Researcher: The target is bacterial holo-[acyl-carrier-protein] synthase: MFSVGTDIVAISRISEELAERILSEEEKKIYNSFKSVKRKKEFVAGRFAAKEAFIKAYGEKNLDFKKIEFLKDENGKPIPGKKLKKLLNDIELQVSISHEKEYAIAVVIVLRRDEK

The starting nanobody, numbered sequentially along its chain, is: QVQLVESGGGLVQAGDSLRLSCAASGRTPLNSADGWFRQALGKEREFVAVINLIFLENYYTDSVKGRFTISRDNAKNTVYLQMNSLKPEDTAVYYCARGRGSSTRLYLEEEEVDYWGQGTQVTVSS

The two are predicted to dock like this:
């Protein structure tokens, strides 16, 4: 069974305080690798949107944002990190993040399989 | 369970000030949006003000901008509504509300409210 979540966030709402409150230690390493404030804000907006989209798809309201970890592959594509994989047990996840000037959007698809 | 308890309502004259308080029990979630609605006699309940706790943003309905200020005391787990330059049109029962903050909307909709206070009457005579 597929569950889908989506979220959109205004990049202007992103602050350094928000980044500190929601990013995991591994996500902070990516965040700190950017030199421009603009790119840092885009990154945080994208990760926040992805974490919100995951919560909507997964259906659990009280998750720690830092455990909903999205890292990146060699092409920059968002992928689940170790903390999120621990949460996902028998659940598969796909995530996509996009942004344009003012907004970031994320889509998360969660597949729950009836397997042994 | 969260309980929200309002206080500070009363009868005042136009131009006066009042401060409403909303004390919340229990722990406040990171993505909480705490705010105020009001309901005048014979009218639907309407949004007044909200503070978004994840984004640390305040938002007001147009009719109260510049006159009302929402704030929060984290140590007391209490949200305040400072109401200045009160008008007879502000007469209503004021309700404290807690819901989940929106990523795109700045205001809080009734359908998003998880917990309501009992209400406190504010009456502004001309």
């Amino acid at each position: 069974m597929f569950s889908v979540g989506t979220d959109i966030v205004a990049i202007s709402r992103i602050s350094e305080e928000l980044a500190e409150r929601i990013l995991s230690e591994e996500e902070k390493k990516i965040y700190n690798s950017f030199k421009s404030v603009k790119r840092k804000k885009e990154f945080v907006a994208g990760r926040f949107a992805a974490k919100e989209a995951f919560i909507k798809a997964y259906g659990e309201k009280n998750l720690d944002f830092k455990k909903i970890e999205f890292l990146k592959d060699e092409n920059g594509k968002p992928i689940p990190g170790k903390k999120l994989k621990k949460l996902l047990n028998d659940i598969e996840l796909q995530v996509s993040i996009s942004h344009e000037k003012e907004y970031a959007i994320a889509v998360v698809i969660v597949l729950r399989r009836d397997e042994k | 369970q969260v309980q929200l308890v309002e206080s500070g309502g009363g009868l005042v004259q136009a131009g006066d000030s009042l401060r409403l308080s909303c004390a919340a029990s229990g722990r406040t979630p990171l993505n909480s949006a705490d705010g105020w609605f009001r309901q005048a006699l014979g009218k639907e309940r309407e949004f007044v003000a909200v503070i978004n706790l994840i984004f640390l943003e305040n938002y007001y309905t147009d009719s109260v901008k510049g006159r009302f200020t929402i704030s929060r005391d984290n140590a007391k787990n209490t949200v305040y509504l400072q109401m200045n330059s009160l008008k007879p049109e502000d007469t209503a029962v004021y309700y404290c509300a807690r819901g989940r903050g929106s990523s795109t909307r700045l205001y809080l909709e009734e359908e998003e409210v998880d917990y309501w206070g009992q209400g406190t009457q504010v009456t502004v005579s001309s």

Modeller: The structures and binding effects here are all computed, and however plausible, none is measured.

Researcher: What does p.Phe55Leu/p.Ser103Asn do?

Modeller: It comes out behind the start in the prediction, with no reliable pose. Originally, the binder's CDR2 Phe55 lies against target Val9, Arg13, Leu18 and Phe48, while its CDR3 Ser103 hydrogen-bonds to Asp7 and Arg13. Leucine may fill the largely nonpolar patch less well than a ring, but the two replacements cannot be separated.

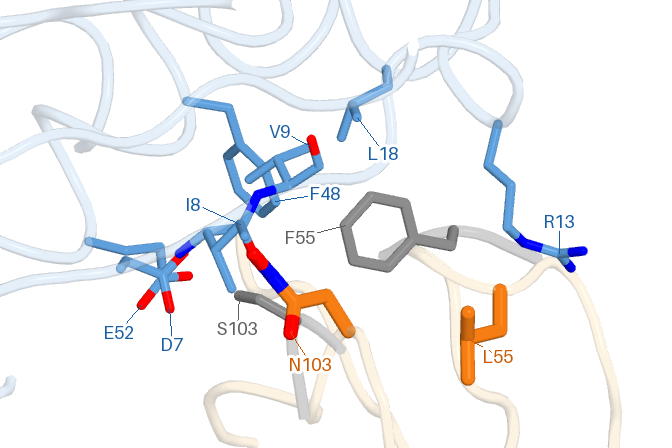
Binder p.Phe55Leu/p.Ser103Asn near target Asp7, Arg13 and Phe48, with old side chains gray, new ones orange and target residues blue. These views use one predicted model apiece and draw its polar contacts as dashes; only those that persist from model to model count as bonds in the text.

Researcher: And p.Phe55Ser/p.Ser102Tyr?

Modeller: The prediction puts it behind, again without a dependable pose. A small, polar serine probably leaves Phe55's patch uncovered. Binder Ser102 meets target Arg13 through a backbone hydrogen bond, so tyrosine's effect there is unclear.

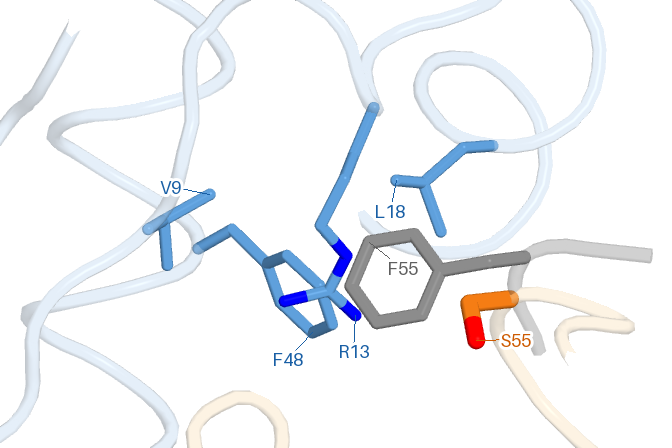
Binder p.Phe55Ser with target Val9, Arg13, Leu18 and Phe48.

Researcher: How does p.Leu56Phe/p.Ser103Asp fare?

Modeller: It falls behind in the prediction, and its placement is uncertain. Binder Leu56, in CDR2, only grazes target Arg21. Aspartate at 103 is the likelier problem, since it swaps a hydrogen-bond donor for a negative charge beside the target's acidic Asp7.

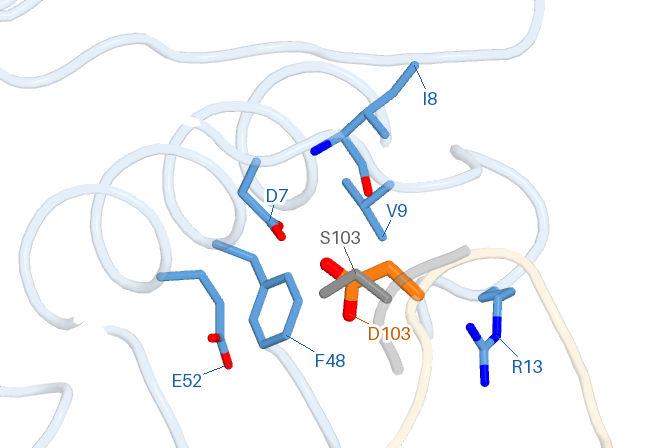
Binder p.Ser103Asp with target Asp7, Arg13 and Glu52.

Researcher: What about p.Ser102Thr/p.Thr104Glu/p.Leu106Val, all in CDR3?

Modeller: This is predicted to come out behind, and no clear pose emerges. Binder Thr104 rests on Ile8 in a target strand, where a longer, charged glutamate may fit poorly. Ser102's backbone bond and Leu106's faint contact, both with target Arg13, say little about the other replacements.

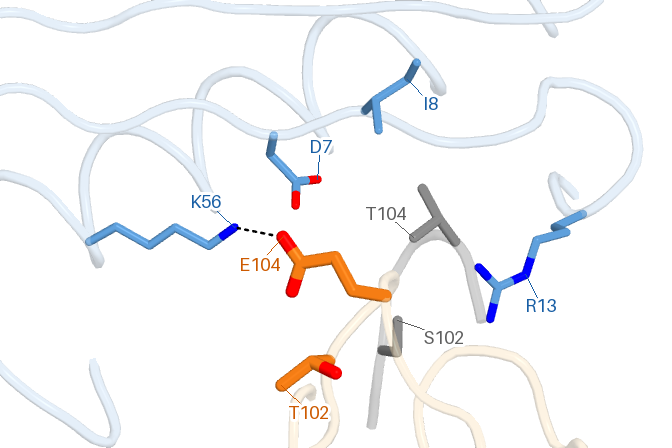
Binder p.Ser102Thr/p.Thr104Glu with target Asp7, Ile8, Arg13 and Lys56.

Researcher: Next is p.Leu56Asn/p.Ser103Asp.

Modeller: It comes out behind in the prediction, with no trustworthy pose. Binder Asp103 has now accompanied both an aromatic and a polar residue at 56 with the same result. That supports repulsion from target Asp7, though neither round isolates it.

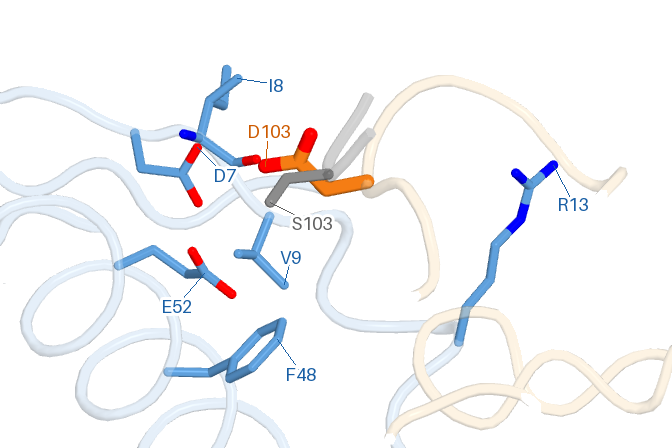
Binder p.Ser103Asp with target Asp7, Val9 and Glu52.

Researcher: What happens with p.Leu53Tyr/p.Ile54Leu/p.Ser103Val?

Modeller: The start stays ahead in the prediction, and the variant has no settled pose. In CDR2, binder Leu53 and Ile54 make backbone hydrogen bonds with target Arg21, and Ile54 nestles against Leu18, Phe48 and Phe65. New shapes could disturb that fit, while valine at 103 lacks a side-chain donor for Asp7.

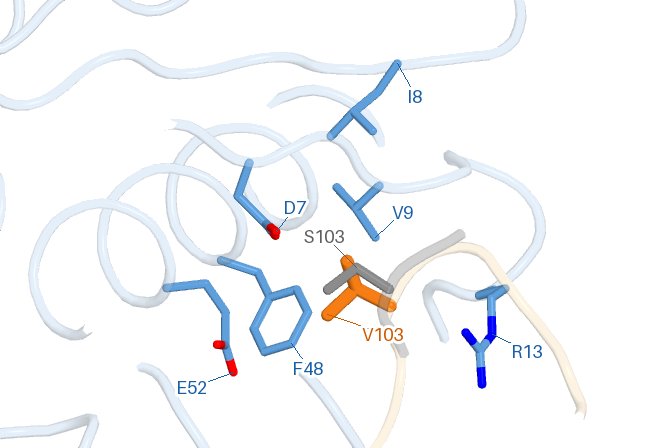
Binder p.Ser103Val with target Asp7, Val9 and Phe48.

Researcher: And p.Asn52Arg/p.Leu106Pro?

Modeller: The pair comes out far ahead in the prediction and becomes the best design so far. The local contacts don't explain it. Binder Asn52 in CDR2 hardly reaches target Arg13, and arginine puts a like charge close to it. Pro106 is as peripheral as leucine was.

Elsewhere, binder Asn31 in CDR1 gains a hydrogen bond to target Glu52, Leu56 settles against Arg21, and Thr104 against Ala10. The loops may be seated better, but neither replacement can take sole credit.

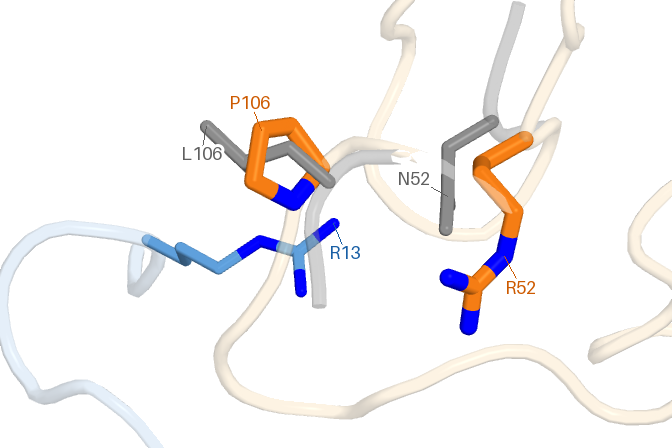
Binder p.Asn52Arg/p.Leu106Pro with target Arg13.

Researcher: Building on that, what does p.Arg100Thr/p.Pro106Tyr give?

Modeller: It lands behind the best design so far in the prediction. Binder Arg100 in CDR3 only brushes target Lys61 in that design, as does threonine, while Tyr106 leans on Arg13. Binder Leu30, Phe55 and Thr104 gain contacts, but the hydrogen bonds from Asn31 to target Glu52 and Ser102 to Arg13 disappear. Those losses may outweigh the gains, which include Arg52 leaving its like-charged neighbour.

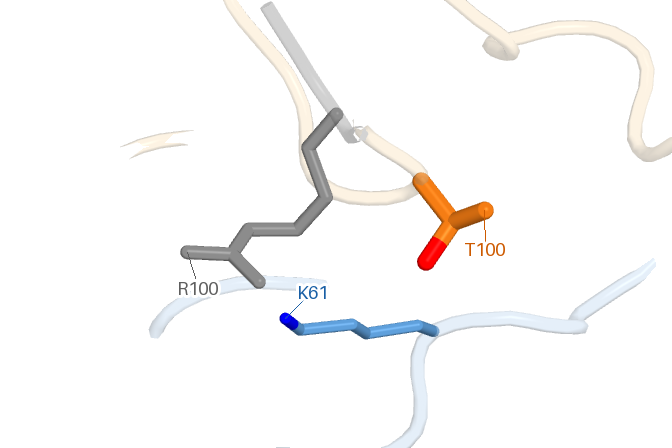
Binder p.Arg100Thr with target Lys61, the old binder laid onto the new pose.

Researcher: How about p.Phe55Ile/p.Ser102Arg?

Modeller: That comes out far behind in the prediction, without a credible pose. Binder Ser102 has only its backbone bond to target Arg13, whereas Phe55 covers Arg13, Leu18 and Phe48. As with leucine and serine, I suspect the missing ring, although position 102 changes too.

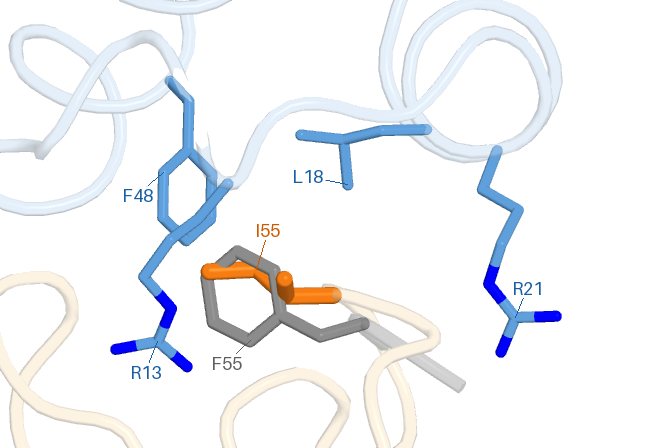
Binder p.Phe55Ile with target Arg13, Leu18, Arg21 and Phe48.

Researcher: What comes of p.Pro29Thr/p.Arg52Val?

Modeller: The prediction places it far behind. In CDR1, binder Pro29 skims target Lys61 and Asn62, and threonine sits more firmly on Asn62. Val52 has no stable target contact, and two gains that arrived with Arg52 vanish: binder Asn31 to target Glu52, and Thr104 to Ala10. Arginine may therefore support the pose indirectly, though Thr29 could share the blame.

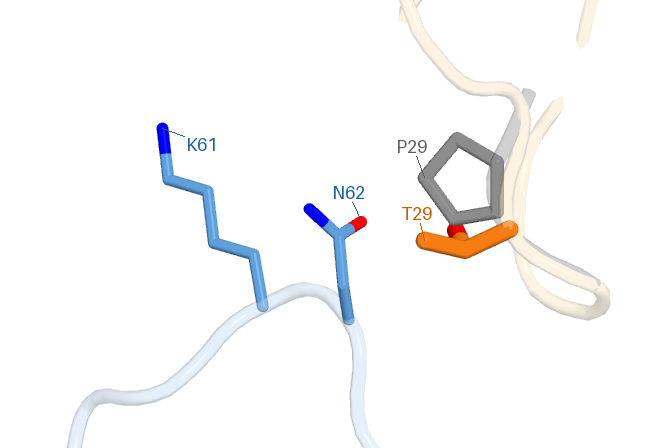
Binder p.Pro29Thr with target Lys61 and Asn62.

Researcher: And p.Ser103Asn/p.Thr104Ser?

Modeller: This comes out ahead in the prediction, and both replacements carry forward. Binder Asn103 keeps serine's hydrogen bonds to target Asp7, Ala10 and Arg13 and its contact with Val9. It adds a hydrogen bond to Glu52 and packing against Phe48, plausibly because the longer, neutral amide can donate to both acids. Ser104 gives up threonine's contacts with Val9 and Ala10 but retains Ile8 and the target's Tyr103.

Asn103 also appeared in the first round, so that setback may reflect Leu55 or the different background.

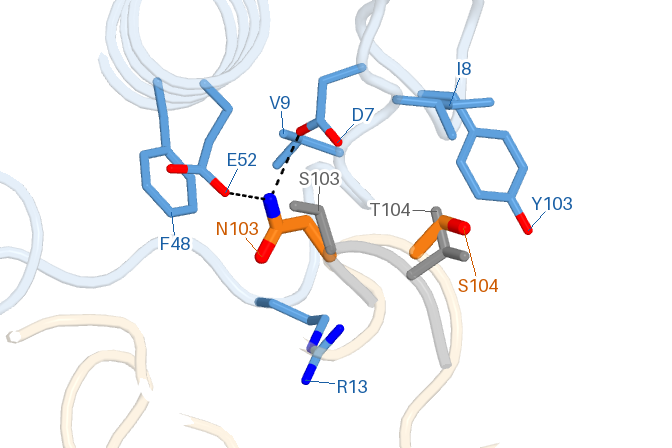
Binder p.Ser103Asn/p.Thr104Ser with target Asp7, Ile8, Glu52 and Tyr103.

Researcher: What does p.Leu53Gln/p.Ile54Asp/p.Ser104Ile do?

Modeller: It drops far behind in the prediction, with no convincing pose. Aspartate at binder 54 would bury a charge among target Leu18, Phe48 and Phe65, which is probably costly. Gln53 could also disturb the backbone bond with Arg21, and Ile104 might crowd Ile8.

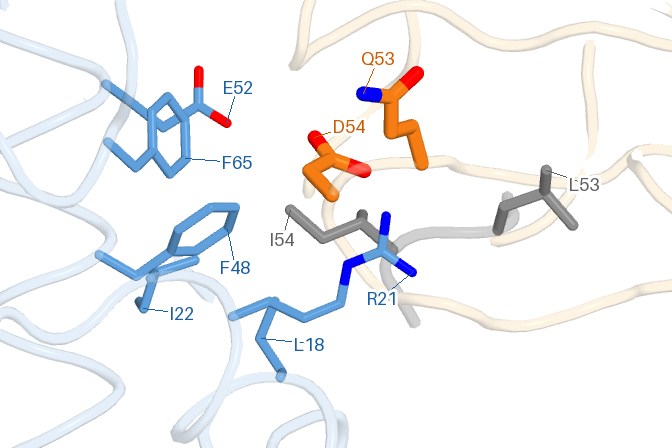
Binder p.Leu53Gln/p.Ile54Asp with target Leu18, Arg21, Phe48 and Phe65.

Researcher: Where does p.Glu57Gln/p.Pro106Tyr end up?

Modeller: It is about level in the prediction, so neither replacement is kept. In CDR2, binder Glu57's salt bridge with target Arg13 becomes a neutral hydrogen bond. Tyr106 lies against Arg13 and hydrogen-bonds to Ser12, and binder Ile54 reaches Ile22, but Asn103 loses its backbone bond with Arg13. The gains and losses seem to cancel.

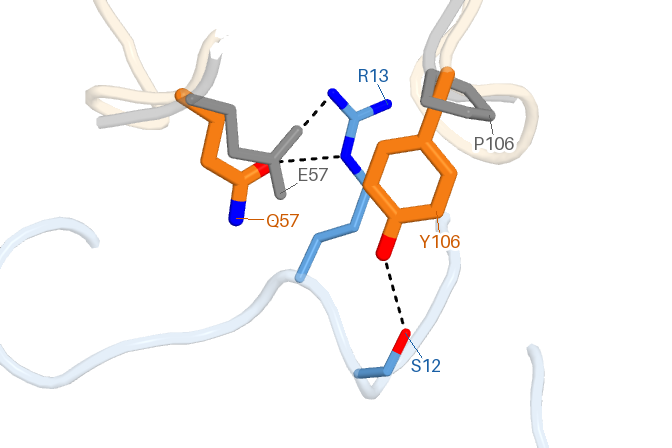
Binder p.Glu57Gln/p.Pro106Tyr with target Ser12 and Arg13.

Researcher: Next, p.Leu53Met/p.Arg100Asn?

Modeller: The predicted result is far behind, and the pose is unresolved. In the best design so far, binder Arg100 forms a salt bridge with target Glu52, which a short, neutral asparagine cannot reproduce. Met53 could in principle keep the backbone bond to Arg21, so the lost charge is my stronger suspect.

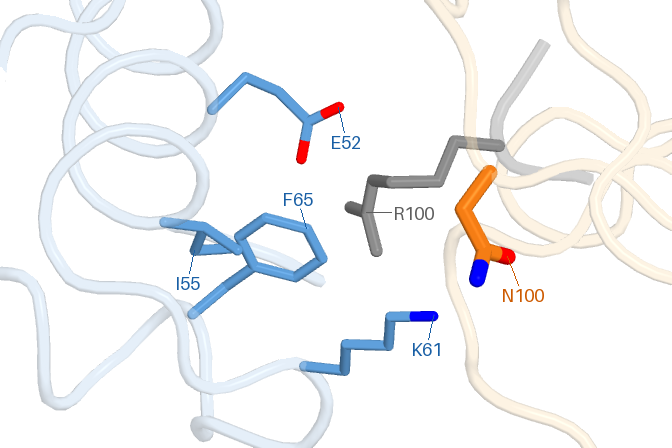
Binder p.Arg100Asn with target Glu52 and Lys61, the variant laid onto the earlier design's pose.

Researcher: How does p.Phe55Tyr/p.Asn103Ala compare?

Modeller: It comes out far behind in the prediction. Binder Tyr55 keeps the ring's contacts with target Arg13, Leu18 and Phe48. Ala103, however, loses asparagine's whole network and merely grazes Arg13, which probably accounts for much of the drop. Binder Leu56, Ser102 and Ser104 also lose contacts. New bonds from binder Asp114 to target Lys61 and Ser104 to Arg13 apparently do not compensate.

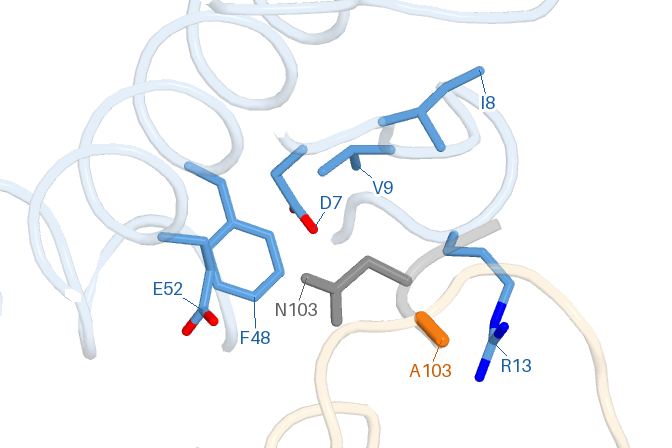
Binder p.Asn103Ala with target Asp7, Arg13, Phe48 and Glu52.

Researcher: And p.Leu30Tyr/p.Arg100Ser/p.Ser104Arg?

Modeller: The prediction leaves it far behind, with no reliable placement. Binder Leu30 in CDR1 rests on target Phe65, Arg100 pairs with Glu52, and Ser104 lies against Ile8 and target Tyr103. Serine cannot make that salt bridge, and the two bulkier side chains may not fit. Any of these could be responsible.

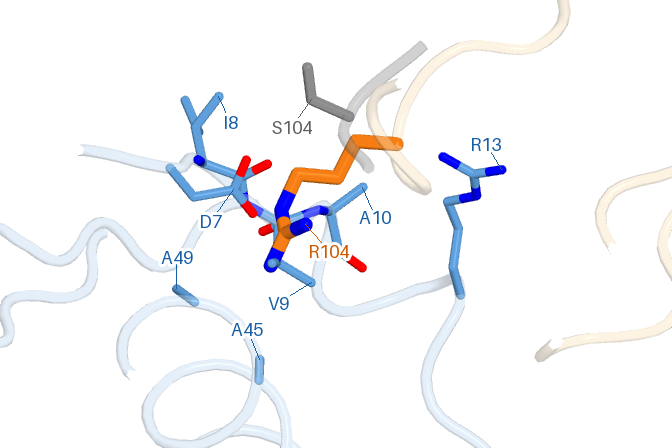
Binder p.Ser104Arg with target Asp7, Ile8 and Ala10, the variant laid onto the earlier design's pose.

Researcher: What about p.Arg52Asp/p.Ile54Leu?

Modeller: It comes out far behind in the prediction and lacks a dependable pose. An acid at binder 52 might seem a better neighbour for target Arg13, yet both rounds removing Arg52 fare badly. Leucine at 54 also changes the branching against Leu18, Phe48 and Phe65, so the cause remains open.

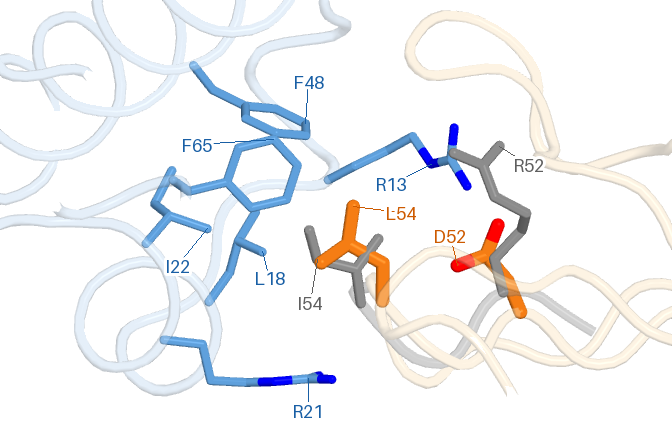
Binder p.Arg52Asp/p.Ile54Leu with target Arg13, Leu18, Phe48 and Phe65.

Researcher: What does p.Pro29Leu/p.Leu56Ser/p.Ser102Lys give?

Modeller: It moves ahead in the prediction, and all three replacements are kept. Binder Leu29 packs against target Lys61 and Asn62, where proline only brushed Asn62. Ser56 trades leucine's packing on Glu17 and Arg21 for a hydrogen bond to Arg21, which may suit this charged surface. Lys102 preserves the backbone bond with Arg13, and binder Ile54 gains contact with Ile22. The individual contributions are unknown.

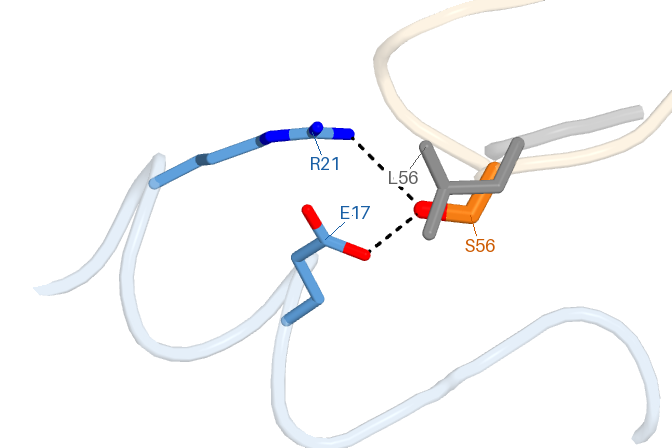
Binder p.Leu56Ser with target Glu17 and Arg21.

Researcher: Which design is best overall?

Modeller: That one, which is far ahead of the start in the prediction and has a confidently modelled interface. It carries p.Pro29Leu/p.Asn52Arg/p.Leu56Ser/p.Ser102Lys/p.Ser103Asn/p.Thr104Ser/p.Leu106Pro.

Its sequence is: QVQLVESGGGLVQAGDSLRLSCAASGRTLLNSADGWFRQALGKEREFVAVIRLIFSENYYTDSVKGRFTISRDNAKNTVYLQMNSLKPEDTAVYYCARGRGKNSRPYLEEEEVDYWGQGTQVTVSS

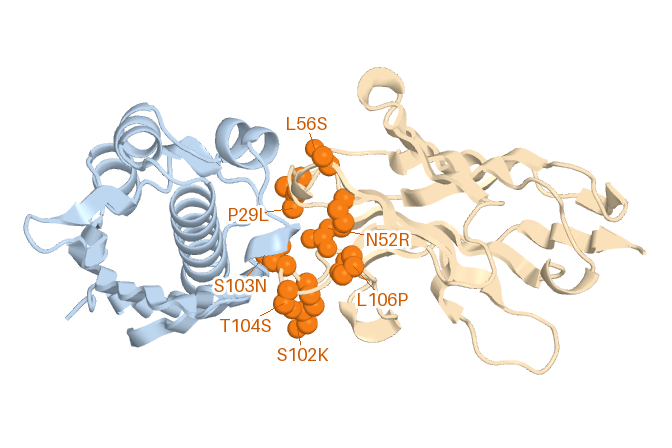
The whole final complex, with the target pale blue, the binder pale orange and side chains differing from the start as orange spheres.

Researcher: So what does this target want from a binder?

Modeller: The predictions favor nonpolar cover for target Leu18, Ile22, Phe48 and Phe65, supplied by isoleucine at binder 54, an aromatic ring at 55 and leucine at 30. The target's acids suit a neutral donor at binder 103, with asparagine reaching both Asp7 and Glu52, while binder Arg100 and Asn31 also engage Glu52. A small residue at 104 fits against the Ile8 strand.

Target Arg13 takes backbone hydrogen bonds from CDR3 and a polar partner at binder 57. Arg21 takes them from CDR2, along with a bond from Ser56, and binder Leu29 covers Lys61 and Asn62. The predictions also favor Arg52, introduced with Pro106, despite its charge.

They argue against an acid at binder 54 or 103, a nonpolar residue at 103, bulk at 104, and losing the ring at 55 or the arginines at 52 and 100. Since every round combines replacements, these preferences are inferences.